# A minibinder on the helical face of a VWFA domain

The surface covered by this binder lay mainly across two helices of the VWFA domain of von Willebrand factor A domain-containing protein DDB_G0292028, from *Dictyostelium discoideum*. It mixed methionines and isoleucines with serines and charged side chains, and extended into the adjoining loops. All structures were computed, and every verdict on binding was a prediction drawn from a modelled interface, with nothing measured.

Target sequence: EFIFVLDCSGSMSGKPIEKSKMALEICMRSLNENSKFNIVCFGSNFNKLFETSKHYNDETLQKASEYINRIDANLGGTELLEPIVDILSKESDPEFPRQVFILTDGEISNRDKLIDYVGKEANTTRIFTYGIGSYVDKELIVGVSKACKGYYEMIVDNSDMEEKVMKLISIAMQPTLSNI

Starting minibinder, 67 residues: AWLAELRDLAERGRYRELKRTYDNTSQVIANISRWYRGKGDERRLRFLERFQASMDRYLALARRLRN

Predicted structure:
């Protein structure tokens, strides 16, 4: 299960939201048919592409592409905690281990509270972060990913976006509980 | 940066660790390449081809050195 959480706050206006939409499209195109996914956009509030995660197929991919096309930095503030609580409060399906990807410039409220909360869910969920732009709150990006057994990357320009997206998606495809 | 990490694994003979990453990343590359091919994005296709070629070389090196 892959859940992509995109920062649509006003600070993402311009190149940050453009980079984020491209990164998200690459993420969507990197998944395979054995995946479930959803997209969540947040600002002062949040909205979701699907009410619950859907199987990856041509139909859901098309709906996702249309949703991404409509994304803009028009959701106001930076309230990340509420959408994360909505995601992590749901029961995890062991057949589809939950992987959360957060795309943000790192300017969010209640960073320390968020990091503490997500750390409590590290047994059921891995969280990966993409820091978007030239200025990024590294404490958020690194802290959230480490608290939930994930990794992070910083996307500053488009030249290495594919590499950074591929890296985290490839890691997320590996089970955290695999035996040798 | 990521290719350098993979090269380091290969030079240390960490074949099984590199193989897992190789398999997953190759699948990701294939999926994204299909999309770029449909769009005609030749520049990004060449980047992905070079990335795959580097991973192929590193996996072969890791196999040789794991003994």
């Amino acid at each position: 299960e892959f859940i992509f959480v995109l920062d649509c706050s006003g600070s993402m206006s311009g190149k940050p939201i453009e980079k984020s939409k491209m990164a998200l499209e690459i993420c969507m195109r990197s998944l395979n048919e054995n995946s479930k996914f959803n997209i969540v956009c947040f600002g002062s509030n949040f909205n979701k592409l699907f009410e619950t995660s859907k199987h990856y197929n041509d139909e859901t991919l098309q709906k996702a592409s249309e949703y991404i096309n409509r994304i803009d930095a028009n959701l106001g503030g930076t309230e990340l905690l509420e959408p994360i609580v909505d995601i992590l409060s749901k029961e995890s399906d062991p057949e589809f281990p939950r992987q959360v990807f957060i795309l943000t410039d790192g300017e969010i409220s209640n960073r320390d509270k968020l990091i503490d909360y997500v750390g409590k869910e590290a047994n059921t969920t891995r969280i990966f972060t993409y820091g978007i732009g030239s200025y990024v709150d590294k404490e958020l990006i690194v802290g959230v990913s480490k608290a939930c057994k994930g990794y992070y990357e910083m996307i500053v320009d488009n030249s290495d976006m594919e590499e950074k997206v591929m890296k985290l998606i490839s890691i997320a495809m590996q089970p955290t509980l695999s035996n040798i | 940066a990521w290719l350098a990490e993979l090269r380091d694994l290969a030079e240390r003979g960490r074949y099984r660790e590199l193989k897992r990453t190789y398999d997953n990343t190759s699948q990701v590359i294939a999926n994204i390449s299909r999309w770029y091919r449909g769009k005609g994005d030749e520049r990004r296709l060449r980047f992905l081809e070079r990335f795959q070629a580097s991973m192929d070389r590193y996996l072969a090196l890791a196999r040789r050195l794991r003994n």

Three binder helices met this surface. Helix 1 lay against target E163, M166 and K167, helix 2 reached both the E25–S30 stretch and the helix carrying M166 and S170, and helix 3 faced E162, E163 and M166. Each mutant was made from, and compared with, the best design so far, called the template.

## Helices 1 and 2 against the target

The L3V mutant ranked worse than the starting template. Binder L3 had only grazed target E163, and the mutant could not be placed reliably on the target, so the contacts did not explain the loss. Valine branches close to the backbone and favors helices less than leucine does, which may have unsettled helix 1.

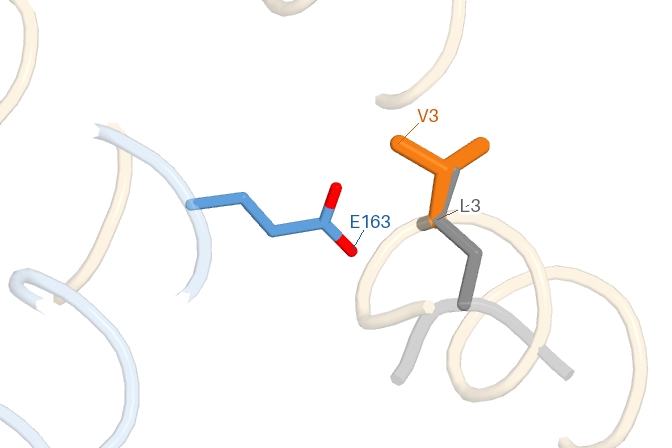
Binder L3V beside target E163, with the old side chain in gray, the new one in orange and the target residue in blue. The close-ups each come from a single predicted structure, whose polar contacts are dashed; the text goes by what most predictions agree on, which may be fewer bonds.

With I32T, in helix 2, predicted affinity decreased. The isoleucine had rested against target S30 and M166, spanning the two target helices, whereas the mutant had no dependable bound arrangement. A smaller, more polar threonine probably filled that space less well.

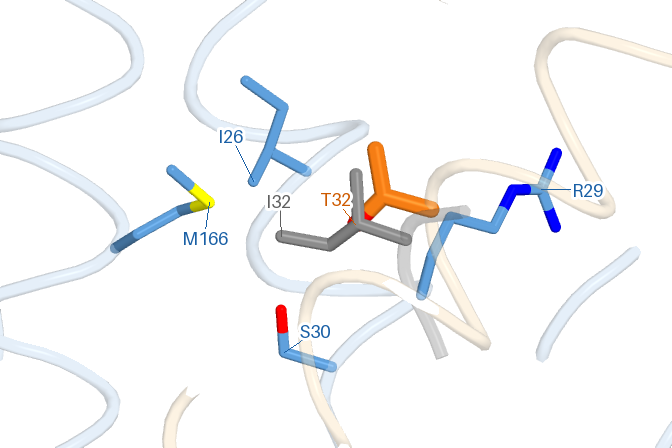
Binder I32T among target I26, R29, S30 and M166.

R20D was predicted to be harmless, though no improvement, and was not kept. Arginine and aspartate alike only brushed target Q174, while elsewhere binder Q27 gained a hydrogen bond to target N32. Tolerance of a charge reversal suggested that position 20 was peripheral.

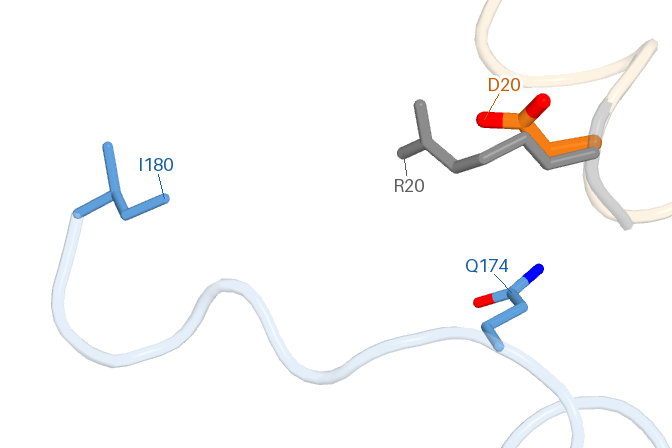
Binder R20D with target Q174 and I180.

## Around target E163 and M166

The substitution W2Q weakened the modelled interaction. Binder W2 had covered target E163, M166 and K167 and made a backbone hydrogen bond to E163. No trustworthy placement emerged for the mutant, but glutamine presumably could not match a broad ring laid over methionine and the aliphatic stems of the charged residues.

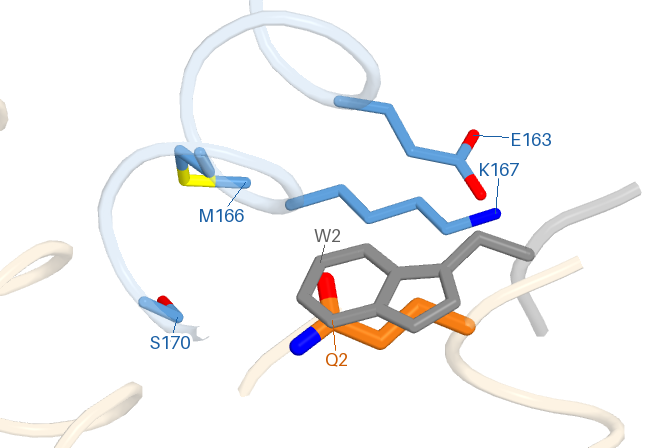
Binder W2Q with target E163, M166, K167 and S170.

The double mutant I29Y and F51P ranked far worse. Binder I29 had been in marginal contact with target M166, and F51 had lain against E163 and M166; how the mutant would sit was uncertain. Proline could have both removed packing and distorted helix 3, and tyrosine could have crowded position 29, but their effects were not separated.

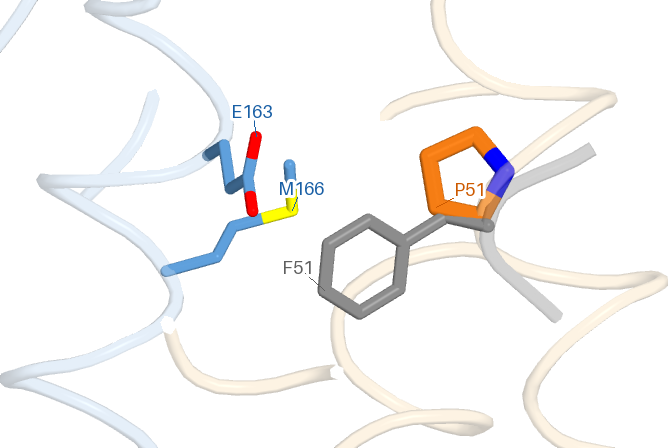
Binder F51P, one of the paired substitutions, with target E163 and M166.

F47I left predicted affinity about the same and was not adopted. The phenylalanine had leaned on target E162, whereas isoleucine only skimmed S159. Binder R44 gained a hydrogen bond to the backbone of target N158 and binder L48 reached E162, while helix 2 lost hydrogen bonds to target S170 and the S30 backbone, along with V28's packing against target M173. These shifts may have offset one another.

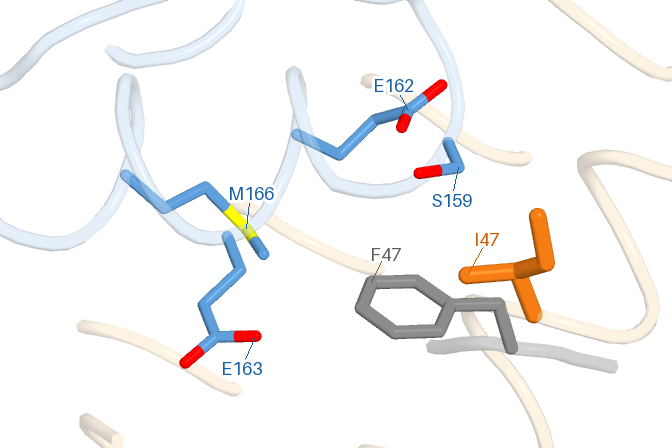
Binder F47I near target S159, E162, E163 and M166.

W2K was predicted to be very harmful. The ring that had covered target E163, M166 and K167 was gone, and the modelling gave no reliable complex. Like glutamine, lysine lacked an aromatic face, and its positive charge near target K167 may explain the larger penalty. The starting design remained the template.

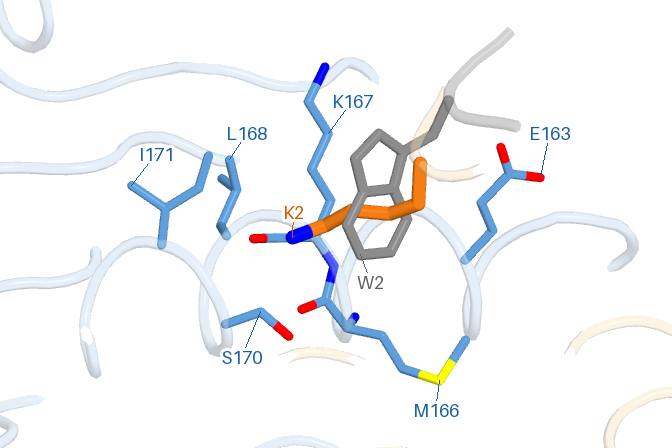
Binder W2K, laid onto the template's pose, with target E163, M166, K167, L168, S170 and I171.

## The flanks at target S170 and E162

With N24A, predicted affinity increased, and this mutant became the template. The asparagine had touched target S170 and M173, whereas alanine kept only S170; elsewhere, binder R44 added packing against target E162. Alanine favors helices and may also have spared the cost of partly burying an amide that had no hydrogen bond to the target.

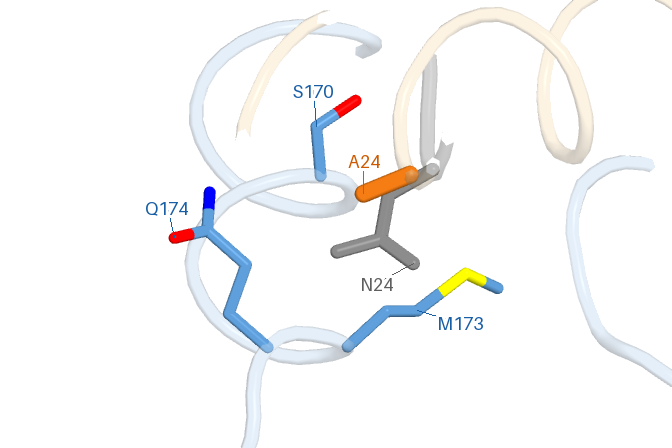
Binder N24A with target S170, M173 and Q174.

R44P ranked level with the new template and was set aside. Binder R44 had formed a salt bridge with target E162 and packed against it, while proline scarcely reached that residue. New contacts, from binder I29 to target M166 and binder F47 to target E163, may have compensated, or the salt bridge may have contributed little.

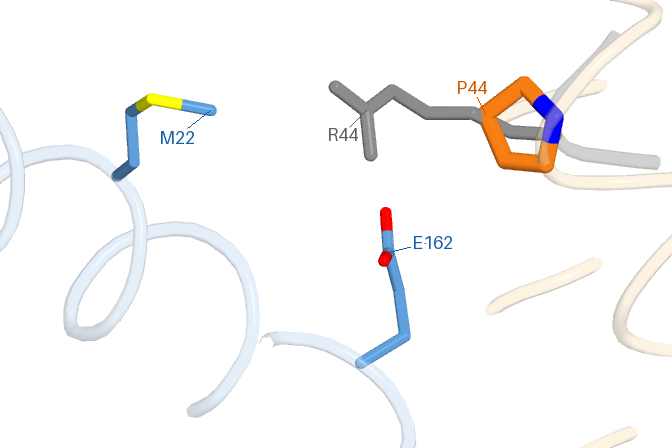
Binder R44P with target M22 and E162.

## The central patch and the binder's amino terminus

Together, W2F and I32L strengthened the modelled interaction, and both were carried forward. Binder F2 retained the backbone hydrogen bond to target E163 and the packing against E163 and K167, but in this model lacked the tryptophan's contacts with M166 and S170. Binder L32 kept target S30 and M166 and added I26 and R29, while binder I29 settled against M166. Leucine's wider reach offered a plausible explanation, although neither substitution was tested alone.

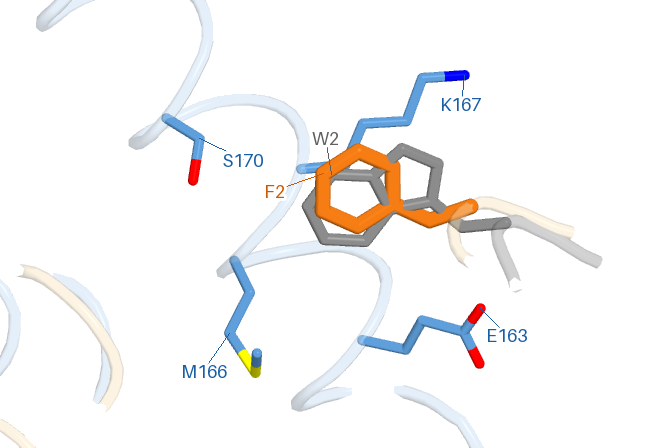
Binder W2F, made together with I32L, beside target E163, M166, K167 and S170.

A1S was predicted to be helpful and entered the template. Both residues made only glancing contact with target E163, and the packing gained between binder V28 and target S30 lay elsewhere, so the local contacts gave no clear reason. Serine often caps the start of a helix and might have steadied helix 1.

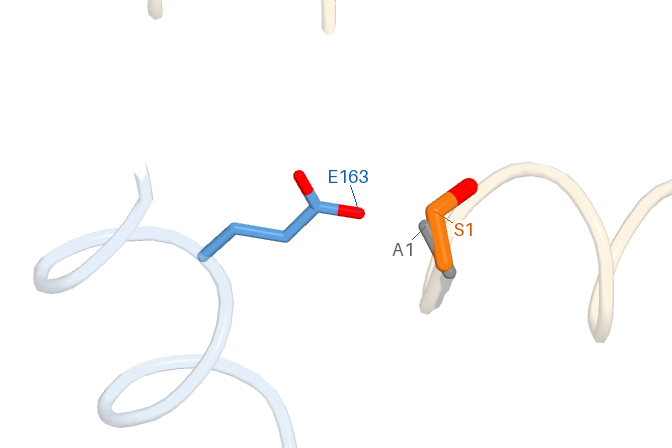
Binder A1S beside target E163.

Predicted affinity decreased with F51Q, so the phenylalanine stayed. Glutamine still met target M166 but lost E163. Binder F2, which reached M166 in the current template, also lost that contact. The ring at position 51 therefore seemed to support a shared nonpolar cluster, a reading consistent with the earlier double mutant containing F51P.

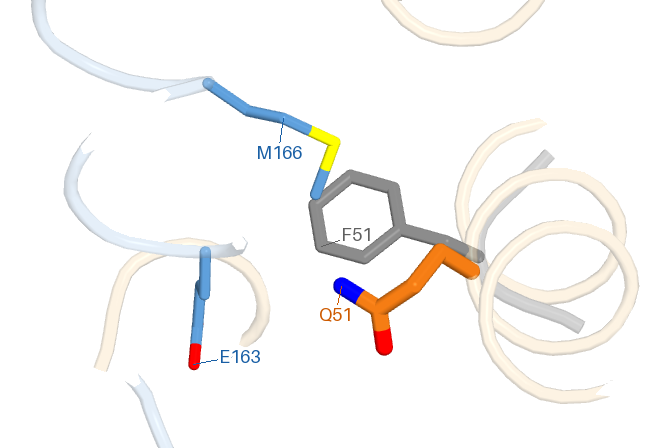
Binder F51Q with target E163 and M166.

## Polar contacts at target S170, E162 and Q174

Combining A4D and T25A made no appreciable difference to the ranking, and neither was kept. Binder position 4 had no persistent target contact as either alanine or aspartate. At position 25, a hydrogen bond to target S170 gave way to a faint touch. Either that bond mattered little or the two substitutions had cancelled out.

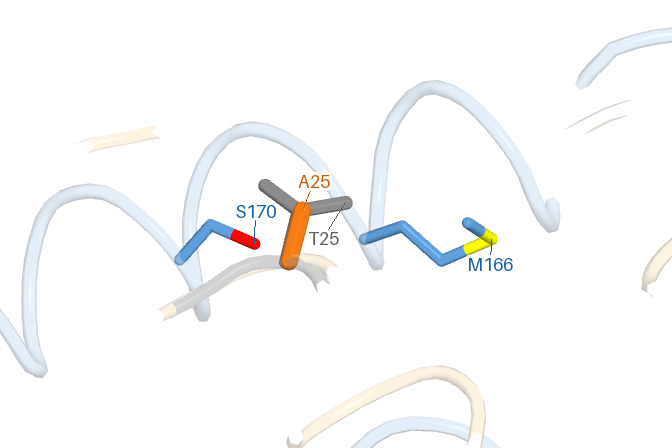
Binder T25A, made together with A4D, near target M166 and S170.

The R44N mutant also ranked alongside the template, which was retained. Asparagine hardly contacted target E162, and the salt bridge disappeared. Since proline had been tolerated too, this ion pair appeared dispensable, perhaps because its attraction only just repaid the cost of drawing the charges out of water.

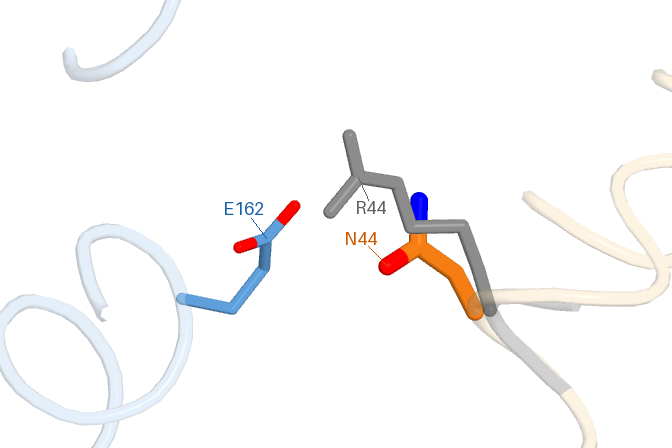
Binder R44N beside target E162.

On its own, T25A was predicted to be harmless but brought no gain, and threonine remained. The hydrogen bond to target S170 was again lost, this time with no second substitution to mask the effect. A hydroxyl that trades water for a similar protein partner often adds little, as seemed to be the case here.

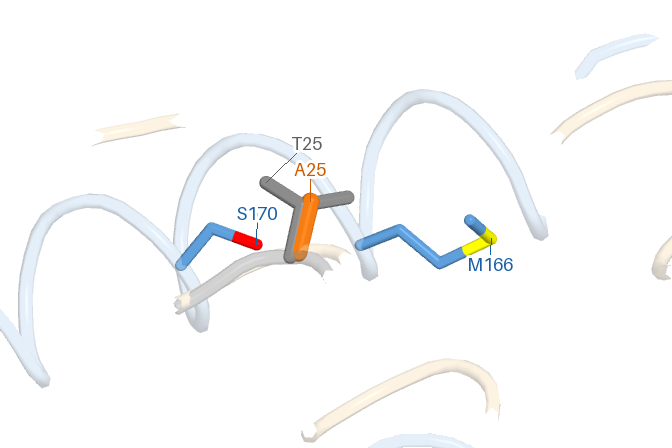
Binder T25A alone, with target M166 and S170.

T21Q left the modelled interaction about as strong as before and was not carried forward. Glutamine preserved the threonine's hydrogen bond to target Q174. Binder A24 gained packing against Q174, while binder F2 lost its contact with target M166. This edge of the site apparently accommodated polar side chains of different lengths.

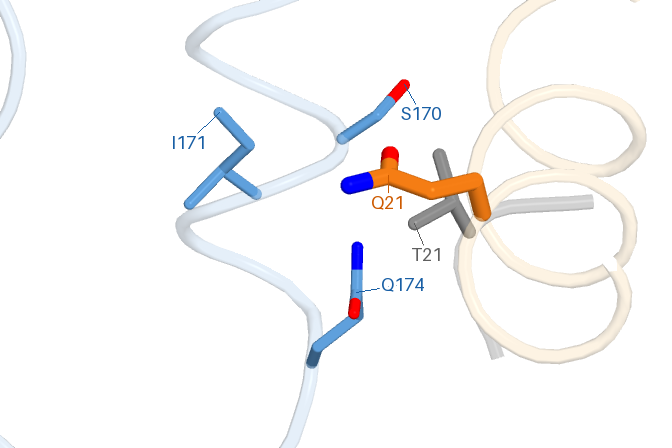
Binder T21Q with target S170, I171 and Q174.

## The interface as a whole

The best design carried A1S, W2F, N24A and I32L, and ranked far better than the start, with a confidently predicted interface.

Final sequence: SFLAELRDLAERGRYRELKRTYDATSQVIANLSRWYRGKGDERRLRFLERFQASMDRYLALARRLRN

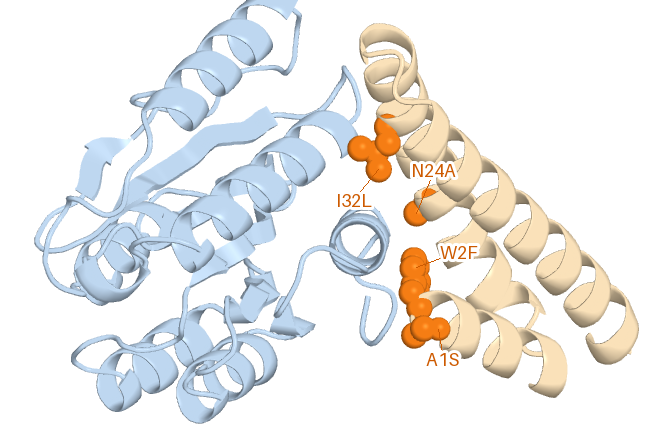
The final complex, with the target in pale blue, the binder in pale orange and the side chains that differ from the start as orange spheres.

The predictions favored a binder that surrounded target M166 with nonpolar side chains, supplied here by F2, V28, I29, L32, L48 and F51. Aromatic rings were preferred over the alternatives tried at binder positions 2 and 51, where they also covered target E163. Position 32 called for a sizeable aliphatic residue between the target helices, with leucine ranking best in combination with F2. Alanine was favored at position 24, serine at position 1 and leucine over valine at position 3.

Binder W35 covered target E25, I26 and R29, and binder Q27, N31 and Y36 supplied hydrogen bonds, but none was substituted, so their importance remained untested. Binder positions 20, 21, 25, 44 and 47 tolerated the replacements tried, even when a hydrogen bond or salt bridge was lost. The predictions argued against polar residues at positions 2, 32 and 51, and most strongly against lysine at position 2, beside target K167, and the pairing of tyrosine at 29 with proline at 51.